# Mutating a nanobody against a bacterial DUF309 domain-containing protein

The target was a bacterial DUF309 domain-containing protein.

Target sequence: MPEADPRFQQAIELFNSQQWYDAHDVFEELWHETGEPERRSLQGILQVAVAQLHLQRGNRRGATILFGEALGRLRRPGTPDLGLDLDGLCAVIQGRLELLQLDGDPESCTVPVLRNSP

Starting nanobody, numbered sequentially rather than by an antibody scheme: EVQLVESGGGVVQPGGSLRLSCAASGFTLSTSYMYWYRQAAGIERELIASILLFDLTDYADSVKGRFTISRDNSENTMYLQMNSLRAEDTGLYYCVKAERYYSGGRLETRETHWGQGTLVTVSS

A model of the two together, with the target as the first chain:
Amino acid sequence: MPEADPRFQQAIELFNSQQWYDAHDVFEELWHETGEPERRSLQGILQVAVAQLHLQRGNRRGATILFGEALGRLRRPGTPDLGLDLDGLCAVIQGRLELLQLDGDPESCTVPVLRNSP
Amino acid sequence: EVQLVESGGGVVQPGGSLRLSCAASGFTLSTSYMYWYRQAAGIERELIASILLFDLTDYADSVKGRFTISRDNSENTMYLQMNSLRAEDTGLYYCVKAERYYSGGRLETRETHWGQGTLVTVSS
């Protein structure tokens, strides 16, 4: 179970401090060692971190694609939440995706965070 | 069978540009770790650019800002756009497939397949 690995909490802390590259690296380590269905959840989460990196580097198109893929992946029925509020994460990244699609500023809305499941 | 075929090398003046291509077969490029290496005569091969999962890219300091790695997943082809070329960029350029794996508590990288290379010559 990836949520039982100490690296899982480490990656969440990196993610929530906006250290997107380091967060993605640790989530990718877990992803390599994890089977489905938990693997799907890890990939969706790490794609959010990578989308944020693309935004920081000015790649709006890359960020748009990855936010969309992450939403589709995380919202698929049967996707485990890994003890996280993934619905909350999806709401935030949907808001950023909508701003990107309207040629708006995605940084004007809430930054993605990983919170414990309610 | 994994194959990597580089093309686009040639002779160019300093300040010029070239675009290298790497046609891949036998595997899916979009889910692979891909690198460009170069080797000048008498020098060890140098990792100059990498493209990781989800198009994360890294560059050697010697090429940062001048070279851009990219890929077209529908064509299963990787590219290296080289701008502002200098004489020290002369060398044989290799397209490389790698794997990443967990070993000894760390995520490691192993280059598994190499192309034959395409020659870039930057001279007046």
């Amino acid at each position: 179970m990836p949520e039982a690995d100490p690296r899982f909490q480490q990656a969440i802390e990196l993610f929530n401090s906006q250290q997107w590259y380091d967060a993605h690296d640790v989530f990718e380590e877990l992803w390599h060692e994890t089977g489905e269905p938990e693997r799907r959840s890890l990939q969706g989460i790490l794609q959010v971190a990578v989308a944020q990196l693309h935004l920081q580097r000015g790649n709006r198109r890359g960020a748009t694609i990855l936010f969309g893929e992450a939403l589709g992946r995380l919202r698929r029925p049967g996707t485990p939440d890994l003890g996280l509020d993934l619905d909350g994460l999806c709401a935030v990244i949907q808001g950023r995706l909508e701003l990107l699609q309207l040629d708006g500023d995605p940084e004007s809305c809430t930054v993605p965070v990983l919170r414990n499941s309610p | 069978e994994v194959q990597l075929v580089e093309s686009g090398g040639g002779v160019v003046q300093p300040g010029g540009s070239l675009r290298l291509s790497c046609a891949a077969s036998g595997f899916t490029l979009s889910t692979s770790y891909m690198y460009w290496y170069r080797q000048a005569a008498g020098i060890e091969r140098e990792l100059i650019a990498s493209i990781l999962l989800f198009d994360l890219t890294d560059y050697a300091d010697s090429v940062k800002g001048r070279f851009t790695i990219s890929r077209d997943n529908s064509e299963n082809t990787m590219y290296l756009q080289m701008n502002s070329l200098r004489a020290e960029d002369t060398g044989l350029y290799y397209c490389v497939k790698a794997e990443r794996y967990y070993s000894g508590g760390r995520l490691e990288t192993r280059e598994t397949h190499w192309g034959q290379g395409t020659l870039v010559t930057v001279s007046s």

All structures and changes in binding described here were computed predictions, not laboratory measurements.

## Round 1: Y to L at position 33, L to K at position 56

Binder Y33 in CDR1 gave up its aromatic ring, and L56 in CDR2 became positively charged. Neither had assignable contacts, because the starting nanobody could not be placed reliably on the target. Predicted affinity fell, so the starting design remained the parent. The variant's placement was also uncertain, leaving the drop unexplained.

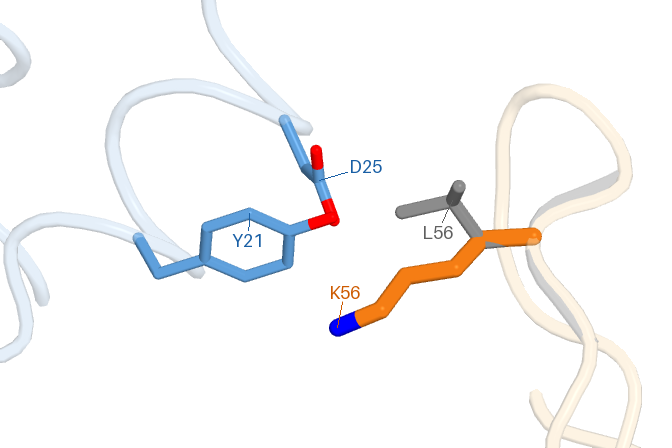
L to K at position 56 near target Y21 and D25, with the parent laid onto the variant's pose (old side chain gray, new one orange, target residues blue). Only one of the repeated predictions is pictured each time, with dashes for its possible hydrogen bonds; the text counts only contacts that most of the models share.

## Round 2: F to Y at position 54, D to Y at position 58

Tyrosines replaced binder F54 and D58, whose partners were unknown, adding a hydroxyl at one site and removing a charge at the other. The pair lowered predicted affinity and was discarded. No dependable binding mode emerged to explain why.

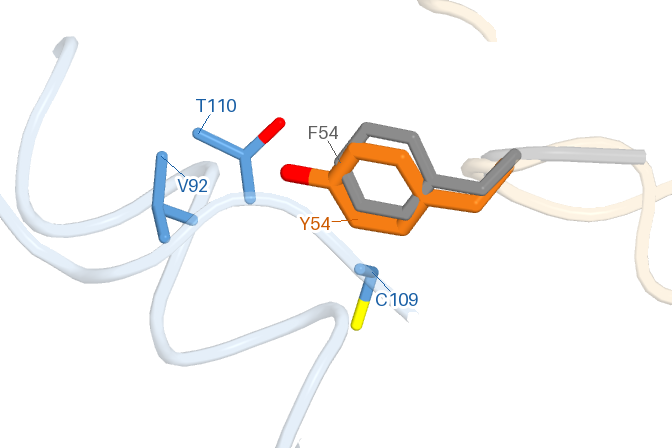
F to Y at position 54 with target V92, C109 and T110, the parent laid onto the variant's pose.

## Round 3: L to W at position 53, F to Y at position 54

The binder's neighboring L53 and F54, both without established contacts, received larger side chains. Predicted affinity fell below the parent's. Extra aromatic bulk in CDR2 left the docking unresolved, and neither mutation was kept.

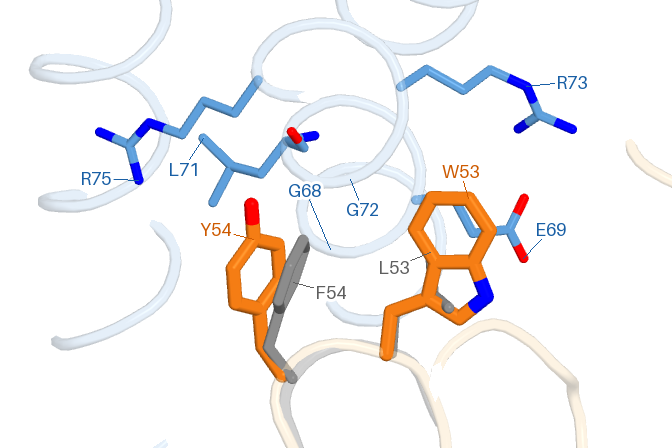
L to W at position 53 and F to Y at position 54 with target E69, L71, R73 and R75, the parent laid onto the variant's pose.

## Round 4: L to Y at position 56, Y to Q at position 102

This round added an aromatic ring to CDR2 and removed one from CDR3. Binder L56 and Y102 had no trustworthy contacts beforehand. The result was a fall in predicted affinity, with a complex too uncertain to interpret, and the parent stayed.

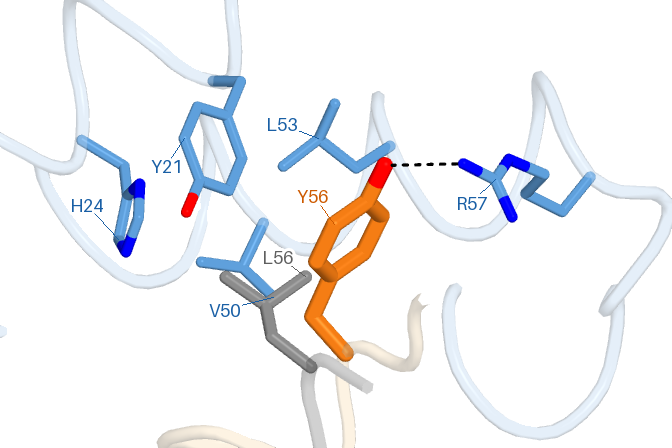
L to Y at position 56 with target Y21, H24, V50, L53 and R57.

## Round 5: Y to H at position 33, D to K at position 58

Binder Y33 took a smaller ring and D58 reversed its charge; neither had a known partner. Predicted affinity dropped, and the pair was set aside. The nanobody still lacked a well-defined position from which to infer a cause.

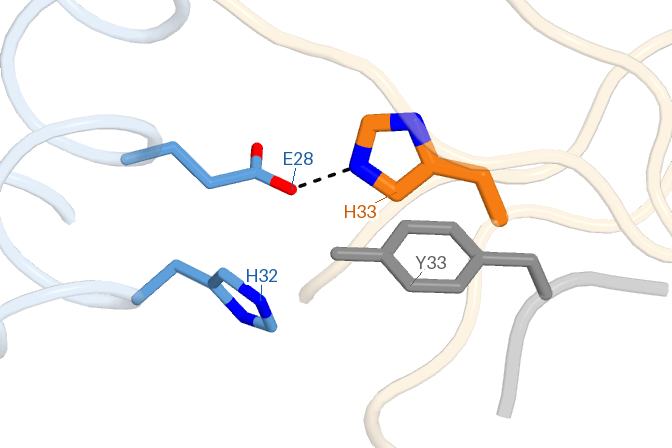
Y to H at position 33 with target E28 and H32.

## Round 6: L to P at position 53, D to G at position 55

Binder L53 and D55, also without defined contacts, became residues with unusual backbones: proline restricts the chain, while glycine permits turns that others resist. Predicted affinity rose, and this variant became the parent.

The nanobody now docked with confidence. Its P53 rested against target W31 and made a backbone hydrogen bond to target Q43, while the backbone of G55 bonded to target H54. The pair may have shaped CDR2 to fit the helical surface, and removing a negative charge may also have helped. Their separate contributions could not be distinguished.

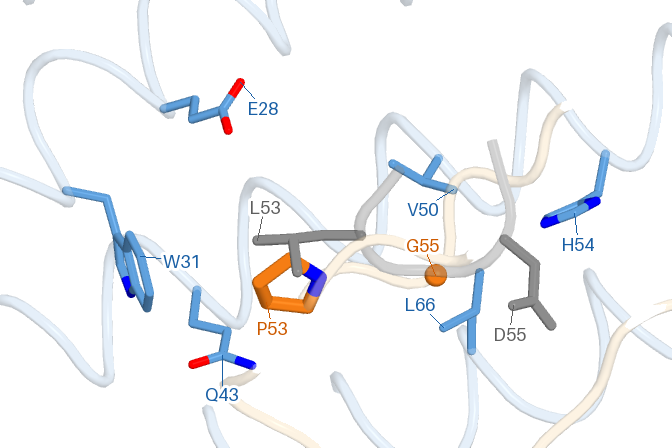
L to P at position 53 and D to G at position 55 with target W31, Q43, V50 and H54.

## Round 7: L to Y at position 56, Y to L at position 102

Two binder residues traded identities: L56, which lay against target Y21 and V50, and Y102, which leaned on target E29. Predicted affinity fell sharply, and the parent was retained. The variant lost its reliable placement. Tyrosine may have been too bulky for the leucine's site, though the CDR3 mutation could also have been responsible.

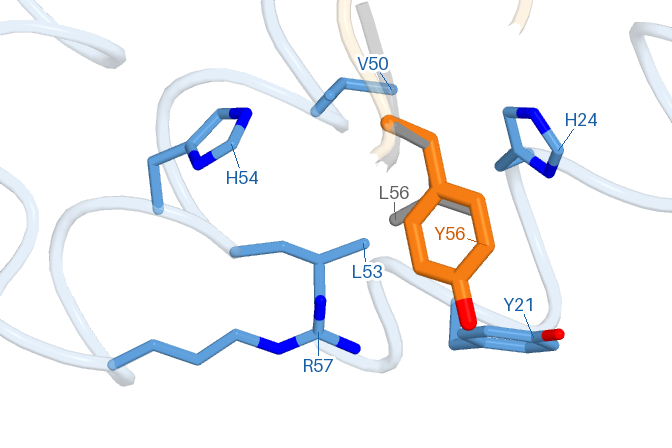
L to Y at position 56 with target Y21, H24, V50 and H54, the variant laid onto the parent's pose.

## Round 8: G to D at position 55, T to I at positions 57 and 109, E to I at position 108

Binder G55 and T57 made backbone hydrogen bonds to target H54 and R57, respectively, while binder E108 and T109 had no persistent partners. Together, the four mutations caused a large fall in predicted affinity and were dropped. Docking became uncertain again. Restoring aspartate at position 55 plausibly undid part of round 6, but the isoleucines could not be excluded as causes.

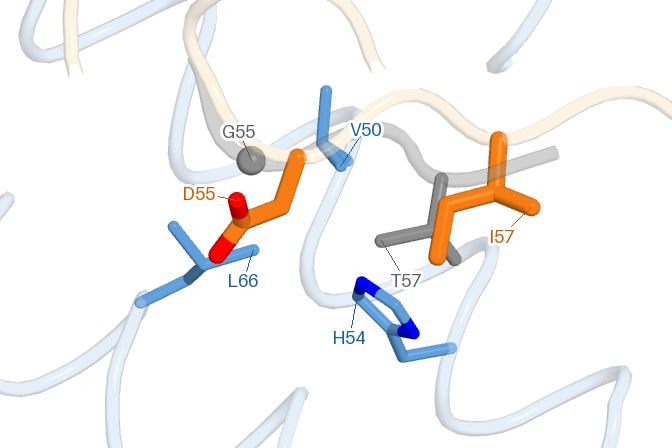
G to D at position 55 and T to I at position 57 with target V50, H54 and L66.

## Round 9: Y to R at position 33, R to G at position 100

Binder Y33 hydrogen-bonded to target E28 and H32 and lay against that histidine, while binder R100 formed a salt bridge with the same glutamate. Replacing both sent predicted affinity steeply down, so the parent stood. No clear binding mode survived, suggesting that an arginine in CDR1 could not replace the original arrangement around target E28.

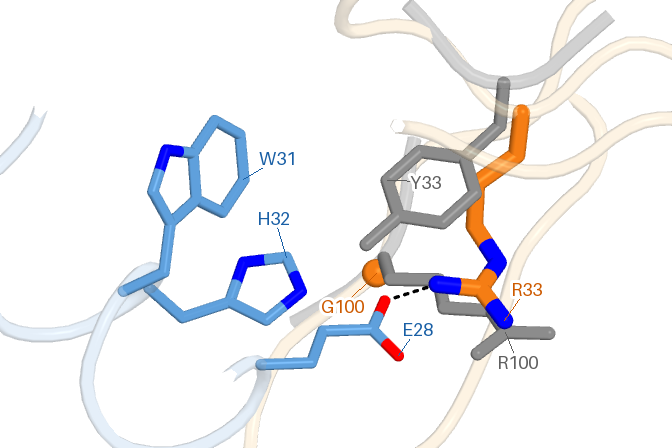
Y to R at position 33 and R to G at position 100 with target E28, W31 and H32.

## Round 10: F to W at position 54, L to K at position 56, R to T at position 100, L to H at position 107

Binder F54 nestled among target H24, E28, W31, Q43 and L46, and binder L56 met target Y21 and V50. In CDR3, R100 paired with target E28, and L107 covered target E28 and H32. Predicted affinity fell heavily, and nothing was carried forward. The variant could not be positioned reliably, probably because close hydrophobic contacts and a salt bridge were disturbed at once.

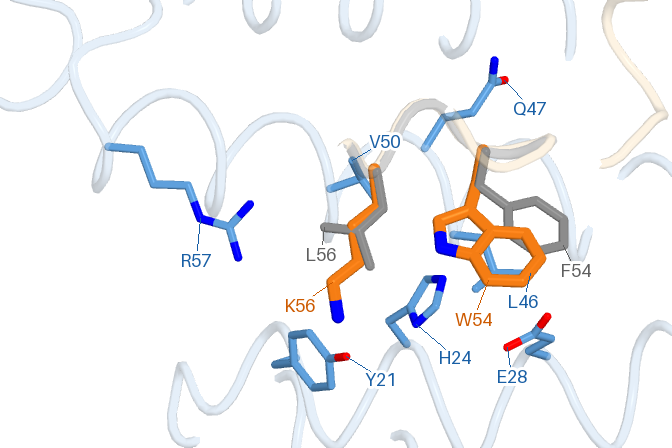
F to W at position 54 and L to K at position 56 with target Y21, H24, E28, L46 and V50, the variant laid onto the parent's pose.

## Round 11: Y to G at position 33, F to M at position 54

The binder lost two rings: Y33, beside target E28 and H32, and F54, in the patch around target W31 and L46. A steep fall in predicted affinity left the parent in place. The new contacts could not be trusted, but glycine offers no side chain, and flexible methionine may have filled the phenylalanine's space poorly.

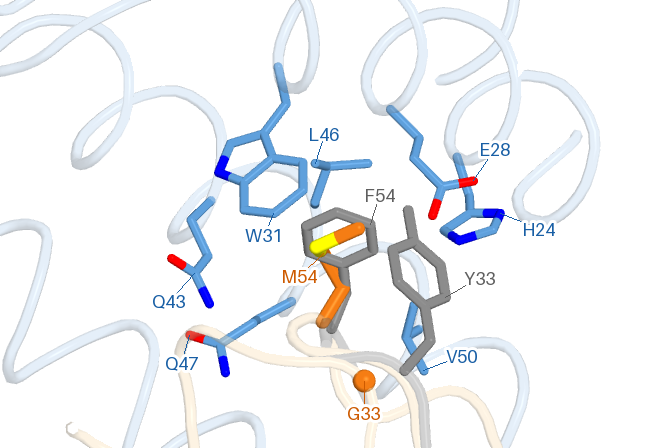
Y to G at position 33 and F to M at position 54 with target H24, E28, W31, Q43 and L46.

## Round 12: T to D at position 31, T to I at position 57, Y to R at position 102, E to V at position 108

Binder T31 only grazed target W31 and Q43, and the backbone of binder T57 bonded to target R57. In CDR3, Y102 rested on target E29, and E108 had no lasting contact. Predicted affinity rose, and all four mutations entered the parent.

The new R102 formed salt bridges with target E29 and E33 and lay along the latter, although it also approached the positive target R7. Binder I57 kept the backbone bond and added side-chain contact with target H54. Binder D31 and V108 had no consistent partners. Elsewhere, binder L56 reached target H24 and binder D58 hydrogen-bonded to target Y21, while binder S30 lost its backbone bond to target Q43. Matching an arginine to the acidic patch was a plausible source of the gain, as was the isoleucine's fit, but neither was tested alone.

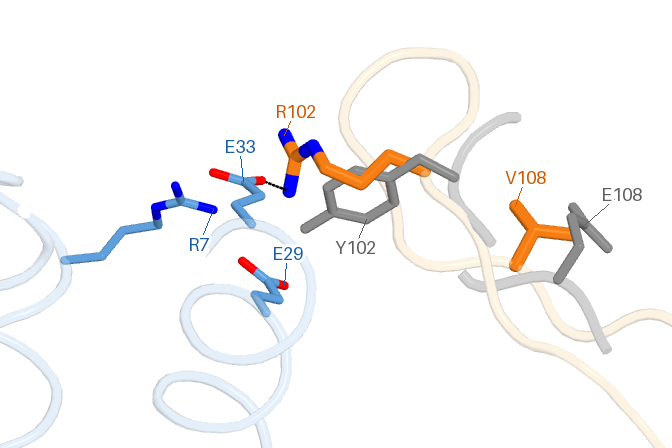
Y to R at position 102 and E to V at position 108 with target R7, E29 and E33.

## Round 13: L to S at position 52, D to E at position 58

Binder L52 brushed target H24 and E28, while binder D58 hydrogen-bonded to target Y21 and formed a salt bridge with target R57. With both replaced, predicted affinity went up, giving a new parent.

Binder S52 made no regular contact, and E58 only skimmed target Y21, so local contacts did not explain the rise. Elsewhere, binder D31 gained a salt bridge with target R73, and P53 renewed its contacts with target W31 and Q43. Binder F54 and L56 drew away from target H24, and I57 lost its backbone bond to target R57. The loops may have settled into a better overall fit.

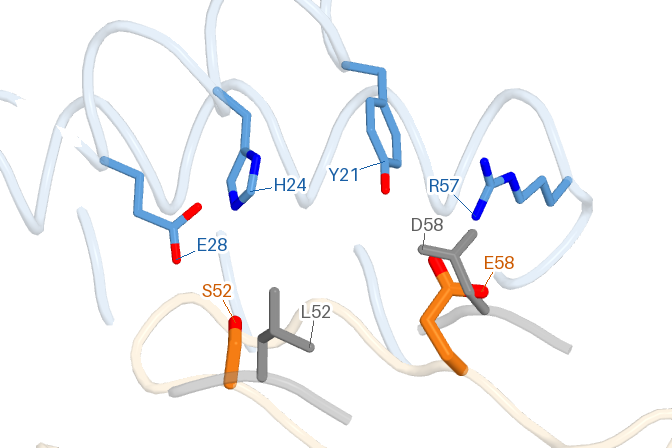
L to S at position 52 and D to E at position 58 with target Y21, H24, E28 and R57.

## Round 14: P to E at position 53, F to I at position 54

Binder P53 touched target W31 and bonded through its backbone to target Q43; binder F54 sat among target E28, W31, Q43 and L46. Predicted affinity fell far below the parent's, and the pair was rejected.

Binder E53 still met target W31 but brought a negative charge close to target E28. Binder I54 contacted target W31, Q43, L46, Q47 and V50. Despite some gains elsewhere, binder Y33 lost its hydrogen bonds and D31 its salt bridge. Charge repulsion or a less constrained loop may have unsettled these polar contacts.

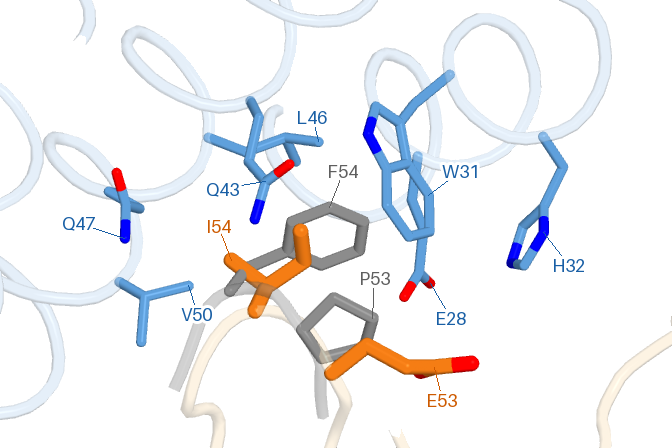
P to E at position 53 and F to I at position 54 with target E28, W31, Q43, L46 and V50.

## Round 15: P to F at position 53, E to D at position 58

Binder P53, beside target W31 and Q43, became aromatic, and E58, in slight contact with target Y21, reverted to aspartate. The fall in predicted affinity was large, so the parent was unchanged.

Binder F53 lay against target W31 without the backbone bond to target Q43. Binder D58 regained its hydrogen bond to target Y21, and several other earlier contacts returned. However, binder D31 lost target R73, and framework residues R71 and N73 lost target E69. The nanobody may have shifted toward one side of the site at the other's expense.

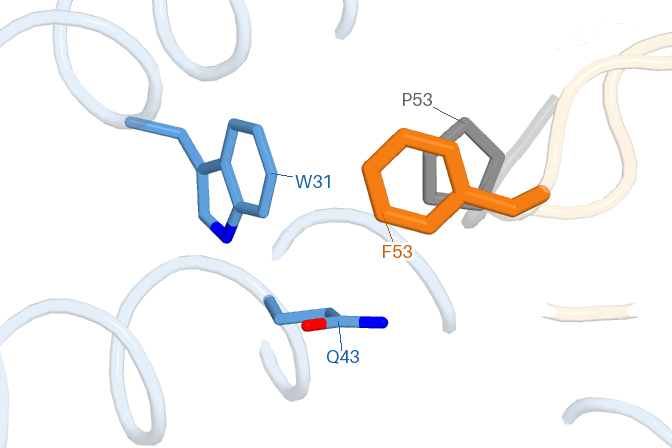
P to F at position 53 with target W31 and Q43.

## Round 16: Y to R at position 33, G to D at position 55

Binder Y33 hydrogen-bonded to target E28 and H32, and the backbone of G55 to target H54. Predicted affinity dropped sharply, and neither mutation was kept.

Binder R33 formed a salt bridge with target E28 but no longer engaged target H32. Binder D55 kept the backbone bond while placing its charge near target E69. Binder R100 gained a salt bridge with target D25, yet the links from binder D31, P53 and R71 to target R73, Q43 and E69, respectively, disappeared. Repulsion at position 55 would also fit rounds 6 and 8, though losing the tyrosine may have mattered as much.

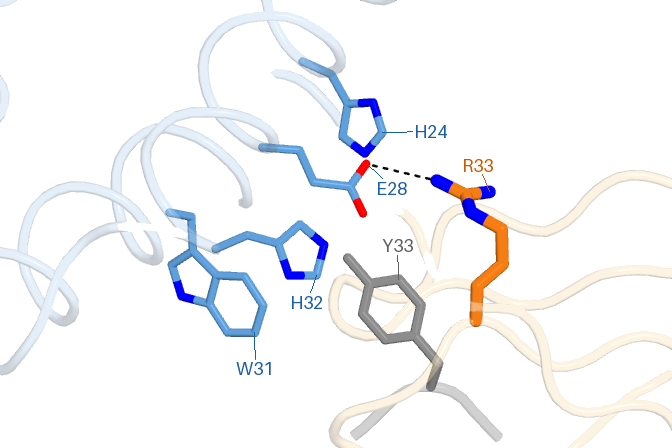
Y to R at position 33 with target H24, E28, W31 and H32.

## The final design

The best design was the parent from round 13, which combined the mutations of rounds 6, 12 and 13. Its predicted affinity was far above that of the start, and its interface was modelled with confidence.

Final sequence: EVQLVESGGGVVQPGGSLRLSCAASGFTLSDSYMYWYRQAAGIERELIASISPFGLIEYADSVKGRFTISRDNSENTMYLQMNSLRAEDTGLYYCVKAERYRSGGRLVTRETHWGQGTLVTVSS

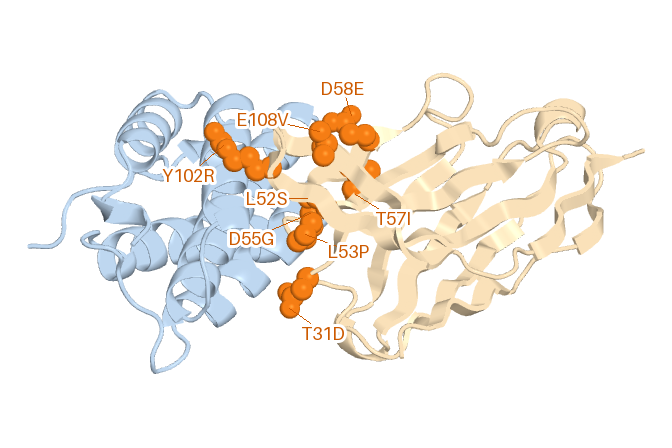
The whole final complex, with the target pale blue, the binder pale orange and side chains that differ from the start as orange spheres.

## What this target wants from a binder

The predictions favored a largely hydrophobic CDR2 against the target's helices. Binder position 53 suited proline beside target W31, position 54 phenylalanine near target W31 and L46, and position 55 glycine, with its backbone bonded to target H54. Aliphatic side chains followed, with binder L56 against target Y21 and V50, and binder I57 against target H54.

Around this core, the favored design matched charges: binder R100 with target E28, binder R102 with target E29 and E33, binder R71 with target E69, and binder D31 with target R73. Binder Y33 supplied a ring and hydrogen bonds at target E28 and H32, where binder L107 added nonpolar contact.

The predictions disfavored variants that put acidic residues at binder positions 53 or 55, near target glutamates, or that replaced binder Y33, P53, F54, L56 or R100. Because mutations always came in groups, these preferences are inferences about individual positions. Overall, the predictions favored keeping the CDR2 fit and its surrounding polar contacts together over gaining any single salt bridge.